# Fitting a minibinder to an ABC transporter substrate-binding protein

A surface that mixes nonpolar side chains, charged groups and exposed backbone poses a problem of complementarity: a partner must displace water from the oily patches while satisfying the polar groups it covers. Here that surface belongs to an ABC transporter substrate-binding protein from Pseudomonadota, and the partner is a 94-residue minibinder. All structures and binding effects are computed, not measured.

Target sequence: MQLNRRHFHALAGAAASAAALAPWLDARAQTASLDALHEAARKEGELTWYIVYLPSEDAELMSRTFTARYPGVKVNVVRTTAQVAFQRLNQDLKARTANCDVFSSTDIAHYLDLKKRKLLARYVPAASATMDKRLQNLDPDGYYHVASVAMVGLVYNTQKVKAADAPKSWNDLVDPKWRGLASVGHPGFSGFVGVWAIEMRKLYGDGWFKKLAANKPQVGRSIIDTVTTVTSGERSIGAGPINLAAMMADKGNPLAIVAPKEGPVLMLSPSAIMANAPHPNASKLFMEWLLGSEDVDKLSIERFGVPKRAGAKPRPGVLGLDDSKTALRPDPQESVDGVPEVIDLWRDAFGV

Starting binder: MEYIEELKEKYKDEFQEEMLKLARKKGMKSIGDLLNASFSLKGQLSEVVPSFMDKIAKEYPTLSEIEIEAVIYKLLDEAAEYLESKGFKKVKDK

Folding the sequences together gives this model.
């Protein structure tokens, strides 16, 4: 903190010189910091990673890739689901045992709870600054960070809809032109759809759900149902996960993806270091790698995922963060508080 | 997504049995209340849905959580029909 309010003019020349060299100094300092973290992590020898948002096979590949990059640090993968992982954390804390170093889950409410209870370590990886700006500062206090991102966008059946006629806006879902032709999910059955419904409410207000219901969409319980219903041609357009739609299109199915002009909805999966992590330096090193490594983005891209690094491109045909000027980024607290409200609005509009 | 149907069939009988056990243990008469309890995270009151999600995650290392969720929702649909056949009601009679 160089100038609290003093003679910033006298320091402008020195600041300009330091600013000109800052990128080089930051790179050297980060390399030295990572080398020091690696040495400290090697003395710890391992970390235990609770991981929810990856299939076990992918998490094990991530683990091996990390250890290849940072020899001497083993990653013990514990793949489970969000609710079981949270239950285990609470049981361990009650028993005063520490089995988890890094917690990577899909349920943001658990992070709000753990942070409030002071059960997360505060650590801001230097690598977080290399991520796309829309992914930075998920928690402004530095306790949890975006480790994985998925996107919900518009999809259409290319045998039923010409590209020139494709939907371009979230509001097209309530356009009478699509009456009886759209597919969406039910916010009471899927957290992705719950978050999506909150973002639609923010864009268009409470009354929008009655307009949507009047448009007679097919309502699935799983977000996968939306994509499969559009793929089969039972419906012509829908709201669904971009990576699944892209993967199905890559296999020759008649699907195309549209970045809505208001932006895709970001589905953010956090990661955090436990306050009682048995291997705190290995945990810090792993967070640096997880958030900032080209290795992690390459693995994500190969799986039709969204890369996190600023300027990184997804696979052709997959939406990336740069494919829209805006993105609908859910606020953690709003997501937790708003889901019951949008479920009530949905039930009022749809009768279910 | 034919494999989701196959997985639903694989777990169907066990899932329905566990849902019925939960209903008996809690003294519930409403399918809606039971379905809510099977999802509940409050005080960790129910273990049926999370337990099956974890079981499937362990047995099928290539599945994502979204795919496991899809299997669970199909299991819940059939469990609701099963419970209705056992005399449970869709809503409480109060």
């Amino acid at each position: 903190m160089q100038l609290n309010r003093r003679h910033f003019h006298a320091l402008a020349g020195a600041a300009a010189s330091a600013a000109a060299l800052a990128p080089w100094l930051d790179a050297r300092a980060q390399t030295a910091s990572l080398d020091a973290l690696h040495e400290a992590a090697r003395k710890e020898g391992e970390l235990t990673w609770y991981i929810v948002y990856l299939p076990s096979e992918d998490a094990e590949l991530m683990s091996r890739t990390f250890t290849a990059r940072y020899p001497g640090v083993k990653v013990n993968v514990v793949r489970t689901t969000a609710q079981v992982a949270f239950q285990r954390l609470n049981q361990d804390l009650k028993a005063r045992t520490a089995n988890c170093d890094v917690f990577s889950s899909t349920d943001i409410a658990h992070y709000l709870d753990l942070k409030k209870r002071k059960l997360l370590a505060r650590y801001v990886p230097a690598a977080s600054a290399t991520m796309d700006k829309r992914l930075q500062n998920l928690d402004p206090d530095g306790y949890y960070h975006v480790a994985s991102v998925a996107m919900v966008g518009l999809v259409y059946n290319t045998q039923k809809v010409k590209a020139a006629d494709a939907p371009k806006s979230w509001n097209d879902l309530v356009d009478p032109k699509w009456r009886g032709l759209a597919s969406v999910g039910h916010p009471g059955f899927s957290g992705f759809v719950g978050v999506w419904a909150i973002e639609m409410r923010k864009l268009y207000g409470d009354g929008w759900f009655k307009k949507l219901a009047a448009n007679k969409p097919q309502v699935g319980r799983s977000i996968i149902d939306t994509v499969t219903t559009v793929t089969s041609g039972e419906r012509s357009i829908g709201a669904g996960p971009i990576n699944l739609a892209a993967m199905m299109a890559d296999k020759g199915n008649p699907l195309a993806i549209v970045a809505p002009k208001e932006g895709p909805v970001l589905m953010l999966s956090p990661s955090a270091i436990m306050a009682n992590a048995p291997h705190p330096n290995a945990s810090k090193l792993f967070m640096e790698w997880l958030l900032g490594s080209e290795d992690v983005d390459k693995l994500s891209i190969e799986r039709f995922g969204v890369p996190k690094r600023a300027g990184a491109k997804p696979r052709p045909g997959v939406l990336g963060l740069d494919d829209s000027k805006t993105a609908l980024r859910p606020d953690p607290q709003e997501s937790v508080d708003g889901v019951p409200e949008v479920i009530d609005l949905w039930r009022d509009a749809f009768g279910v | 997504m034919e494999y989701i149907e196959e997985l639903k069939e694989k777990y169907k009988d066990e899932f329905q049995e566990e849902m019925l056990k939960l209903a008996r243990k809690k003294g519930m008469k409403s399918i809606g209340d039971l379905l809510n309890a099977s999802f509940s995270l409050k005080g960790q009151l129910s273990e049926v849905v999370p337990s099956f999600m974890d079981k499937i995650a362990k047995e099928y290392p290539t599945l994502s959580e979204i795919e496991i969720e899809a299997v669970i929702y199909k299991l819940l649909d059939e469990a609701a029909e099963y419970l209705e056949s056992k005399g449970f009601k869709k809503v409480k009679d109060k």

Mutations are always in the binder. Each candidate is made from, and compared with, the baseline, the best design so far.

## 1. S40→F and Q44→N

It would seem that S40→F with Q44→N leaves predicted affinity higher. Neither loop residue previously holds a steady contact. Afterwards F40 grazes target Q83, while N44 still has no partner. The phenyl ring offers more surface to bury, but so light a touch explains little. Both mutations enter the baseline.

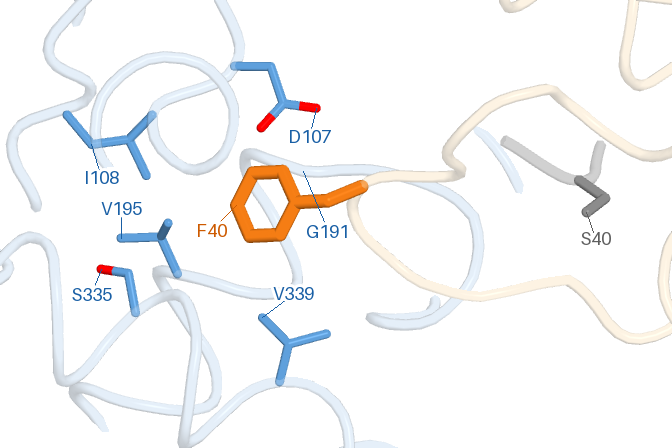
S40→F near target D107, I108, G191 and V339, with the old binder overlaid on the new pose; the old side chain is gray, the new one orange and the target's residues blue. Each close-up shows one of several predicted models, with close polar atoms joined by dashes; the text goes by what most predictions agree on, which may be fewer bonds.

## 2. F40→A and E65→D

If F40→A and E65→D are made, binding is predicted to be poorer. A40 loses the touch on target Q83. In helix 3, E65 lies against target T81 and hydrogen-bonds to T106 and the A82 backbone, whereas the shorter D65 only brushes its neighbours. The pose shifts, bringing binder L45 against target V84 and Q87. The lost bonds are a plausible cause, though either mutation may contribute. The baseline stands.

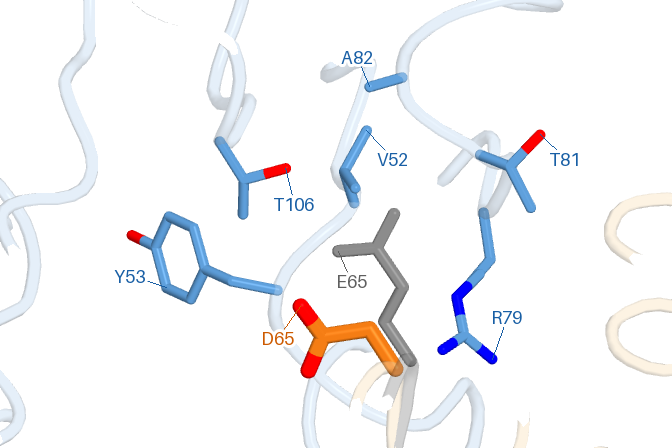
E65→D among target T81, A82 and T106.

## 3. A37→S and P50→L

Under the A37→S, P50→L variant, interaction is expected to be favoured. Loop residue 37 goes from resting on target G188 and F189 to skimming F189. In helix 2, P50 only grazes target V84, whereas L50 covers both Q83 and V84. Binder S38, F40 and L45 also gain contacts. Leucine's longer nonpolar reach may help, but its share is not isolated. Both mutations are kept.

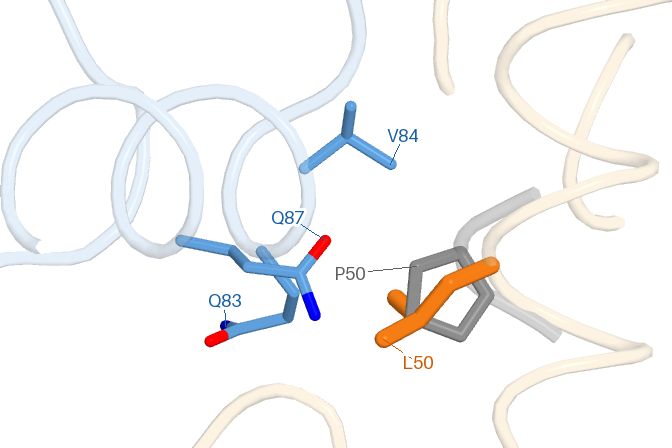
P50→L beside target Q83, V84 and Q87.

## 4. F39→T

The predicted effect of F39→T on binding is favourable. The contacts do not explain this: the loop's backbone hydrogen bond from F39 to target Q83 disappears, T39 finds no steady partner, and binder S38 loses its bond to the target G188 backbone. T39 joins the baseline.

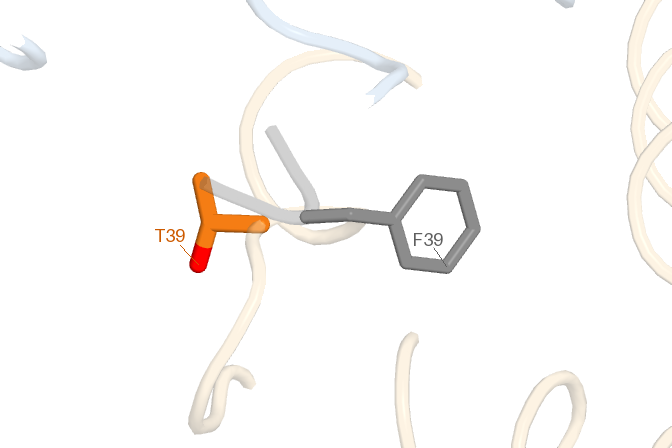
F39→T, with the old binder overlaid on the new pose and no target residue close enough to draw.

## 5. L41→V and A57→R

It would seem that L41→V with A57→R leaves modelled affinity far lower. Loop residue 41 moves from the edge of target Q83 onto G188, F189 and S190. In helix 2, A57's backbone hydrogen bond to target R79 gives way to an arginine pressed against R79 and T80. Binder E65 gains a salt bridge to R79, but L50 loses target Q83, and D54 loses T80 and V84. Repulsion between the arginines may be unseating the helix. Neither mutation is kept.

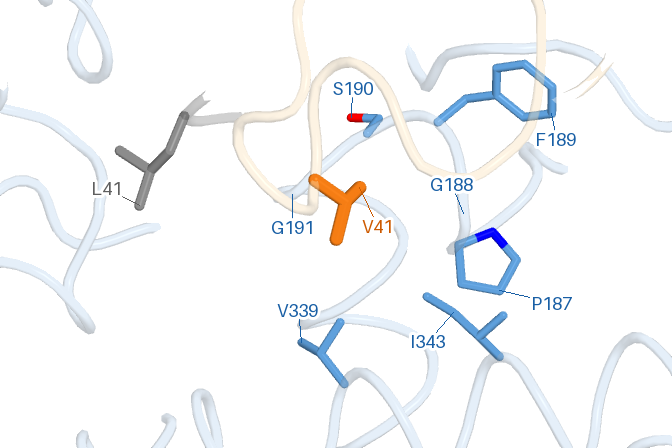
L41→V near target G188, F189 and S190, with the old binder overlaid on the new pose.

## 6. S64→M

If S64→M is made, binding is predicted to be better. Just before helix 3, serine skims target P55 and R79; methionine settles against P55. Its flexible, nonpolar chain probably suits the proline ring, outweighing some lost packing between binder E65 and target T106. M64 is carried forward.

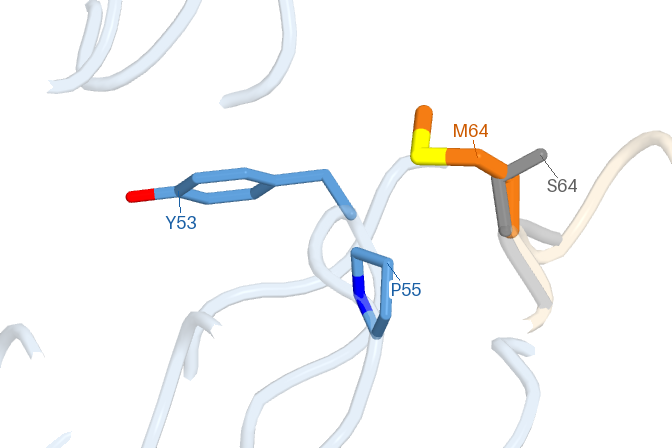
S64→M beside target Y53 and P55.

## 7. S38→Y

Under the S38→Y variant, interaction is expected to be essentially unaffected. In the current baseline, loop residue S38 again hydrogen-bonds to the target G188 backbone; tyrosine lies against G188 instead. The polar bond and the packing may be of similar value. S38 stays.

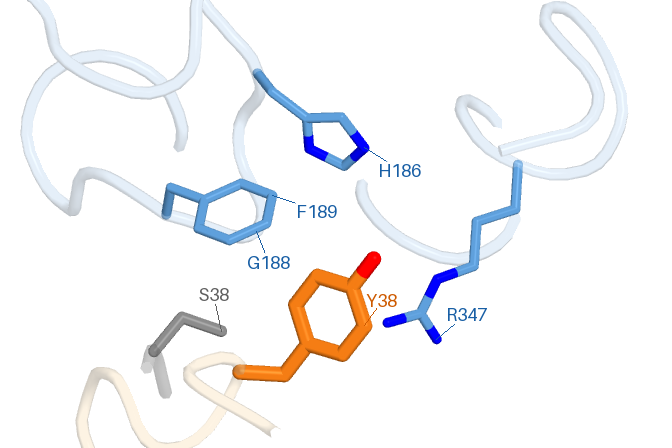
S38→Y near target H186, G188 and F189.

## 8. M1→F and K58→E

The predicted effect of M1→F with K58→E is roughly neutral. The N-terminal methionine already covers target I224, T228 and L244, and phenylalanine adds M248. In helix 2, K58 sits near the like charge of target R88, while E58 has no steady contact. Both changes look chemically sensible, yet together they bring no clear gain, and neither is adopted.

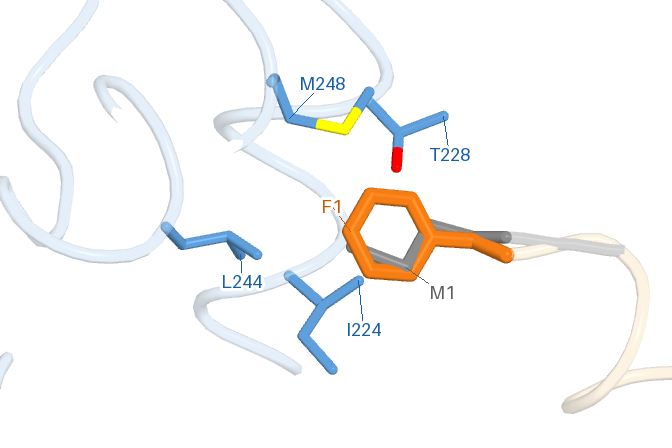
M1→F against target I224, T228, L244 and M248.

## 9. L41→V and Y73→W

It would seem that L41→V with Y73→W leaves predicted affinity about where it was. Residue 41 exchanges target A109 for V339, which binder F40 relinquishes. In helix 3, tryptophan preserves tyrosine's packing on target F189 and R221 and its hydrogen bond to the F189 backbone, but loses S222. Valine's tolerance here points towards R57 as the trouble in candidate 5, although the baselines differ. Neither mutation is kept.

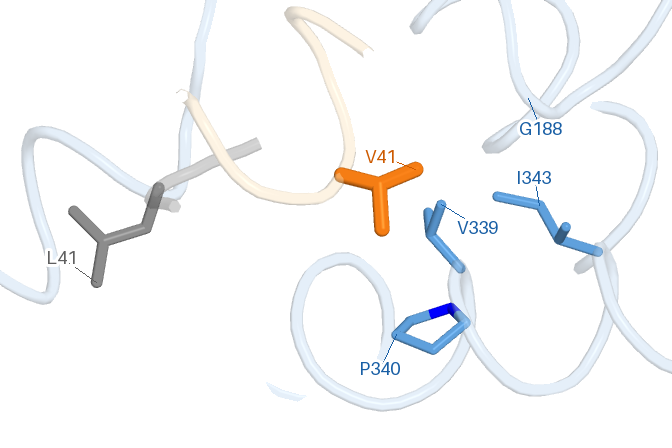
L41→V near target V339, P340 and I343, with the old binder overlaid on the new pose.

## 10. L50→Y

If L50→Y is made, binding is predicted to be poorer. Tyrosine covers target Q83 and V84 just as leucine does. Elsewhere, despite new contacts from binder N36, S37 and A57, F40 loses target G191 and V339, and L45 loses Q83. The bulkier ring may disturb the neighbouring loop. L50 remains.

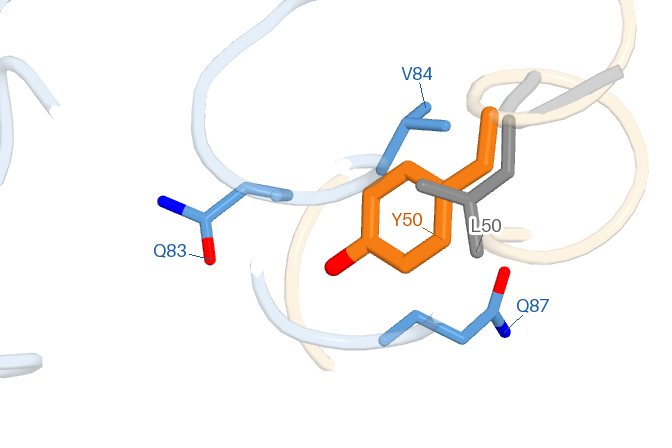
L50→Y beside target Q83, V84 and Q87.

## 11. E65→D

Under the E65→D variant, interaction is expected to be strongly disfavoured. Glutamate lies along target V52 and T81 and hydrogen-bonds to T106 and the A82 backbone; aspartate makes only glancing contacts. Binder A57 and Y60 also lose their backbone bonds to target R79. Since the charge is unchanged, the likely cause is reach, with the carboxylate falling one methylene short. E65 is retained.

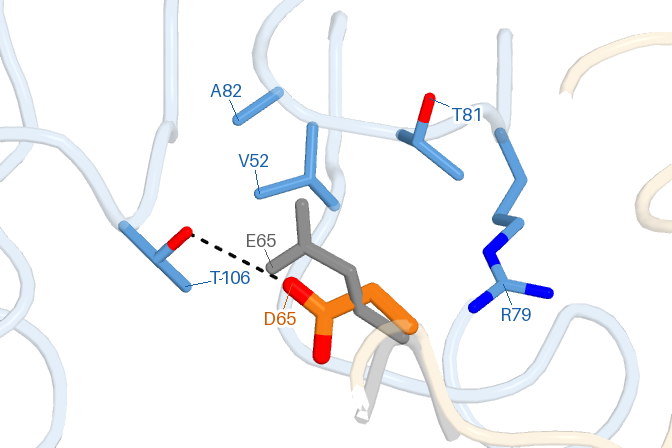
E65→D among target V52, T81, A82 and T106.

## 12. A57→G and Y73→R

The predicted effect of A57→G with Y73→R is detrimental. G57 keeps the backbone bond to target R79, though glycine can loosen a helix. R73 still lies on target F189 and R221, but gives up S222 and the bond to F189, and puts positive charge beside R221. Binder D54 loses its bond to target T80, and F40 loses V339. Either mutation could be responsible, and the baseline stands.

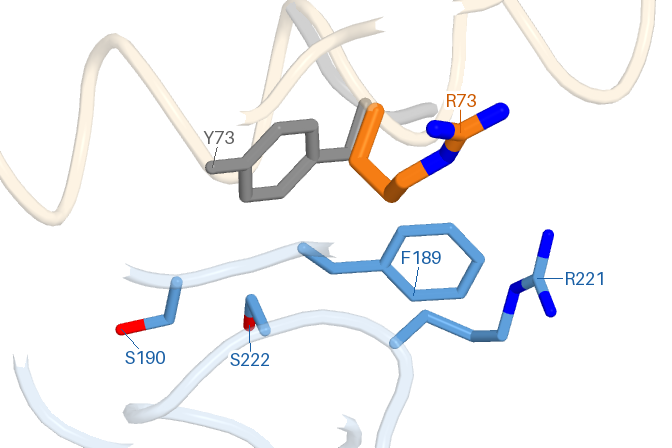
Y73→R near target F189, R221 and S222.

## 13. F40→Y and Y73→F

It would seem that F40→Y with Y73→F leaves predicted affinity higher. Residue 40 keeps target G191 and V339 but leaves D107 and I108. F73 still rests on target F189, R221 and S222 without tyrosine's hydrogen bond, suggesting that the ring matters more than the hydroxyl. Binder K42 gains packing on target A109 and H110. The mutations cannot be credited separately, and both are kept.

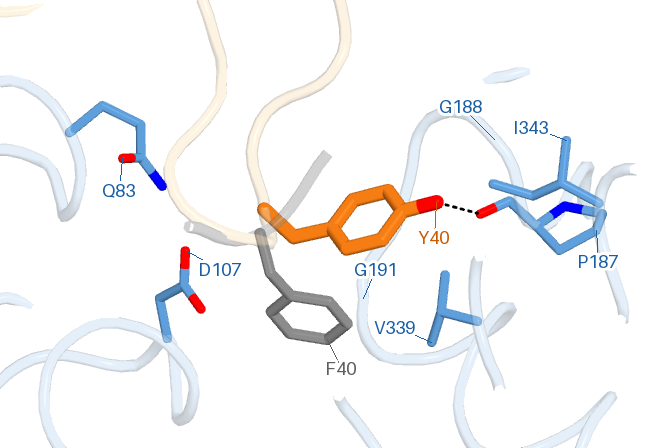
F40→Y near target D107, G191 and V339.

## What the target asks of a binder

Candidate 13 is the best design overall, with a confidently modelled interface and predicted binding far better than at the start. It carries A37→S, F39→T, S40→Y, Q44→N, P50→L, S64→M and Y73→F.

Final binder: MEYIEELKEKYKDEFQEEMLKLARKKGMKSIGDLLNSSTYLKGNLSEVVLSFMDKIAKEYPTLMEIEIEAVIFKLLDEAAEYLESKGFKKVKDK

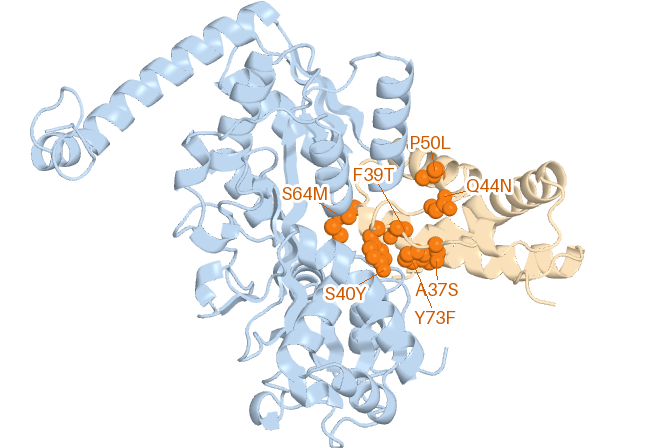
The final complex, with the target pale blue, the binder pale orange and side chains that differ from the start as orange spheres.

The predictions favour glutamate at binder position 65, long enough to reach target T106 and the A82 backbone, and methionine at 64 against target P55. They favour leucine at 50 over target Q83 and V84, and, on evidence from paired mutations, aromatic rings at 40, by target G191 and V339, and at 73, by F189 and R221. Threonine is preferred to phenylalanine at 39.

The final model also holds target R79 through the binder backbone at 57, 60 and 63, and covers target I224 with M1, I66 and E67. Binder K42, D54 and D77 form salt bridges with target D113, R88 and R221 respectively, though no mutation tests these.

The substitutions to avoid are aspartate at 65, tyrosine at 50 and, less certainly, arginine at 57 or 73, where it faces an arginine of the target.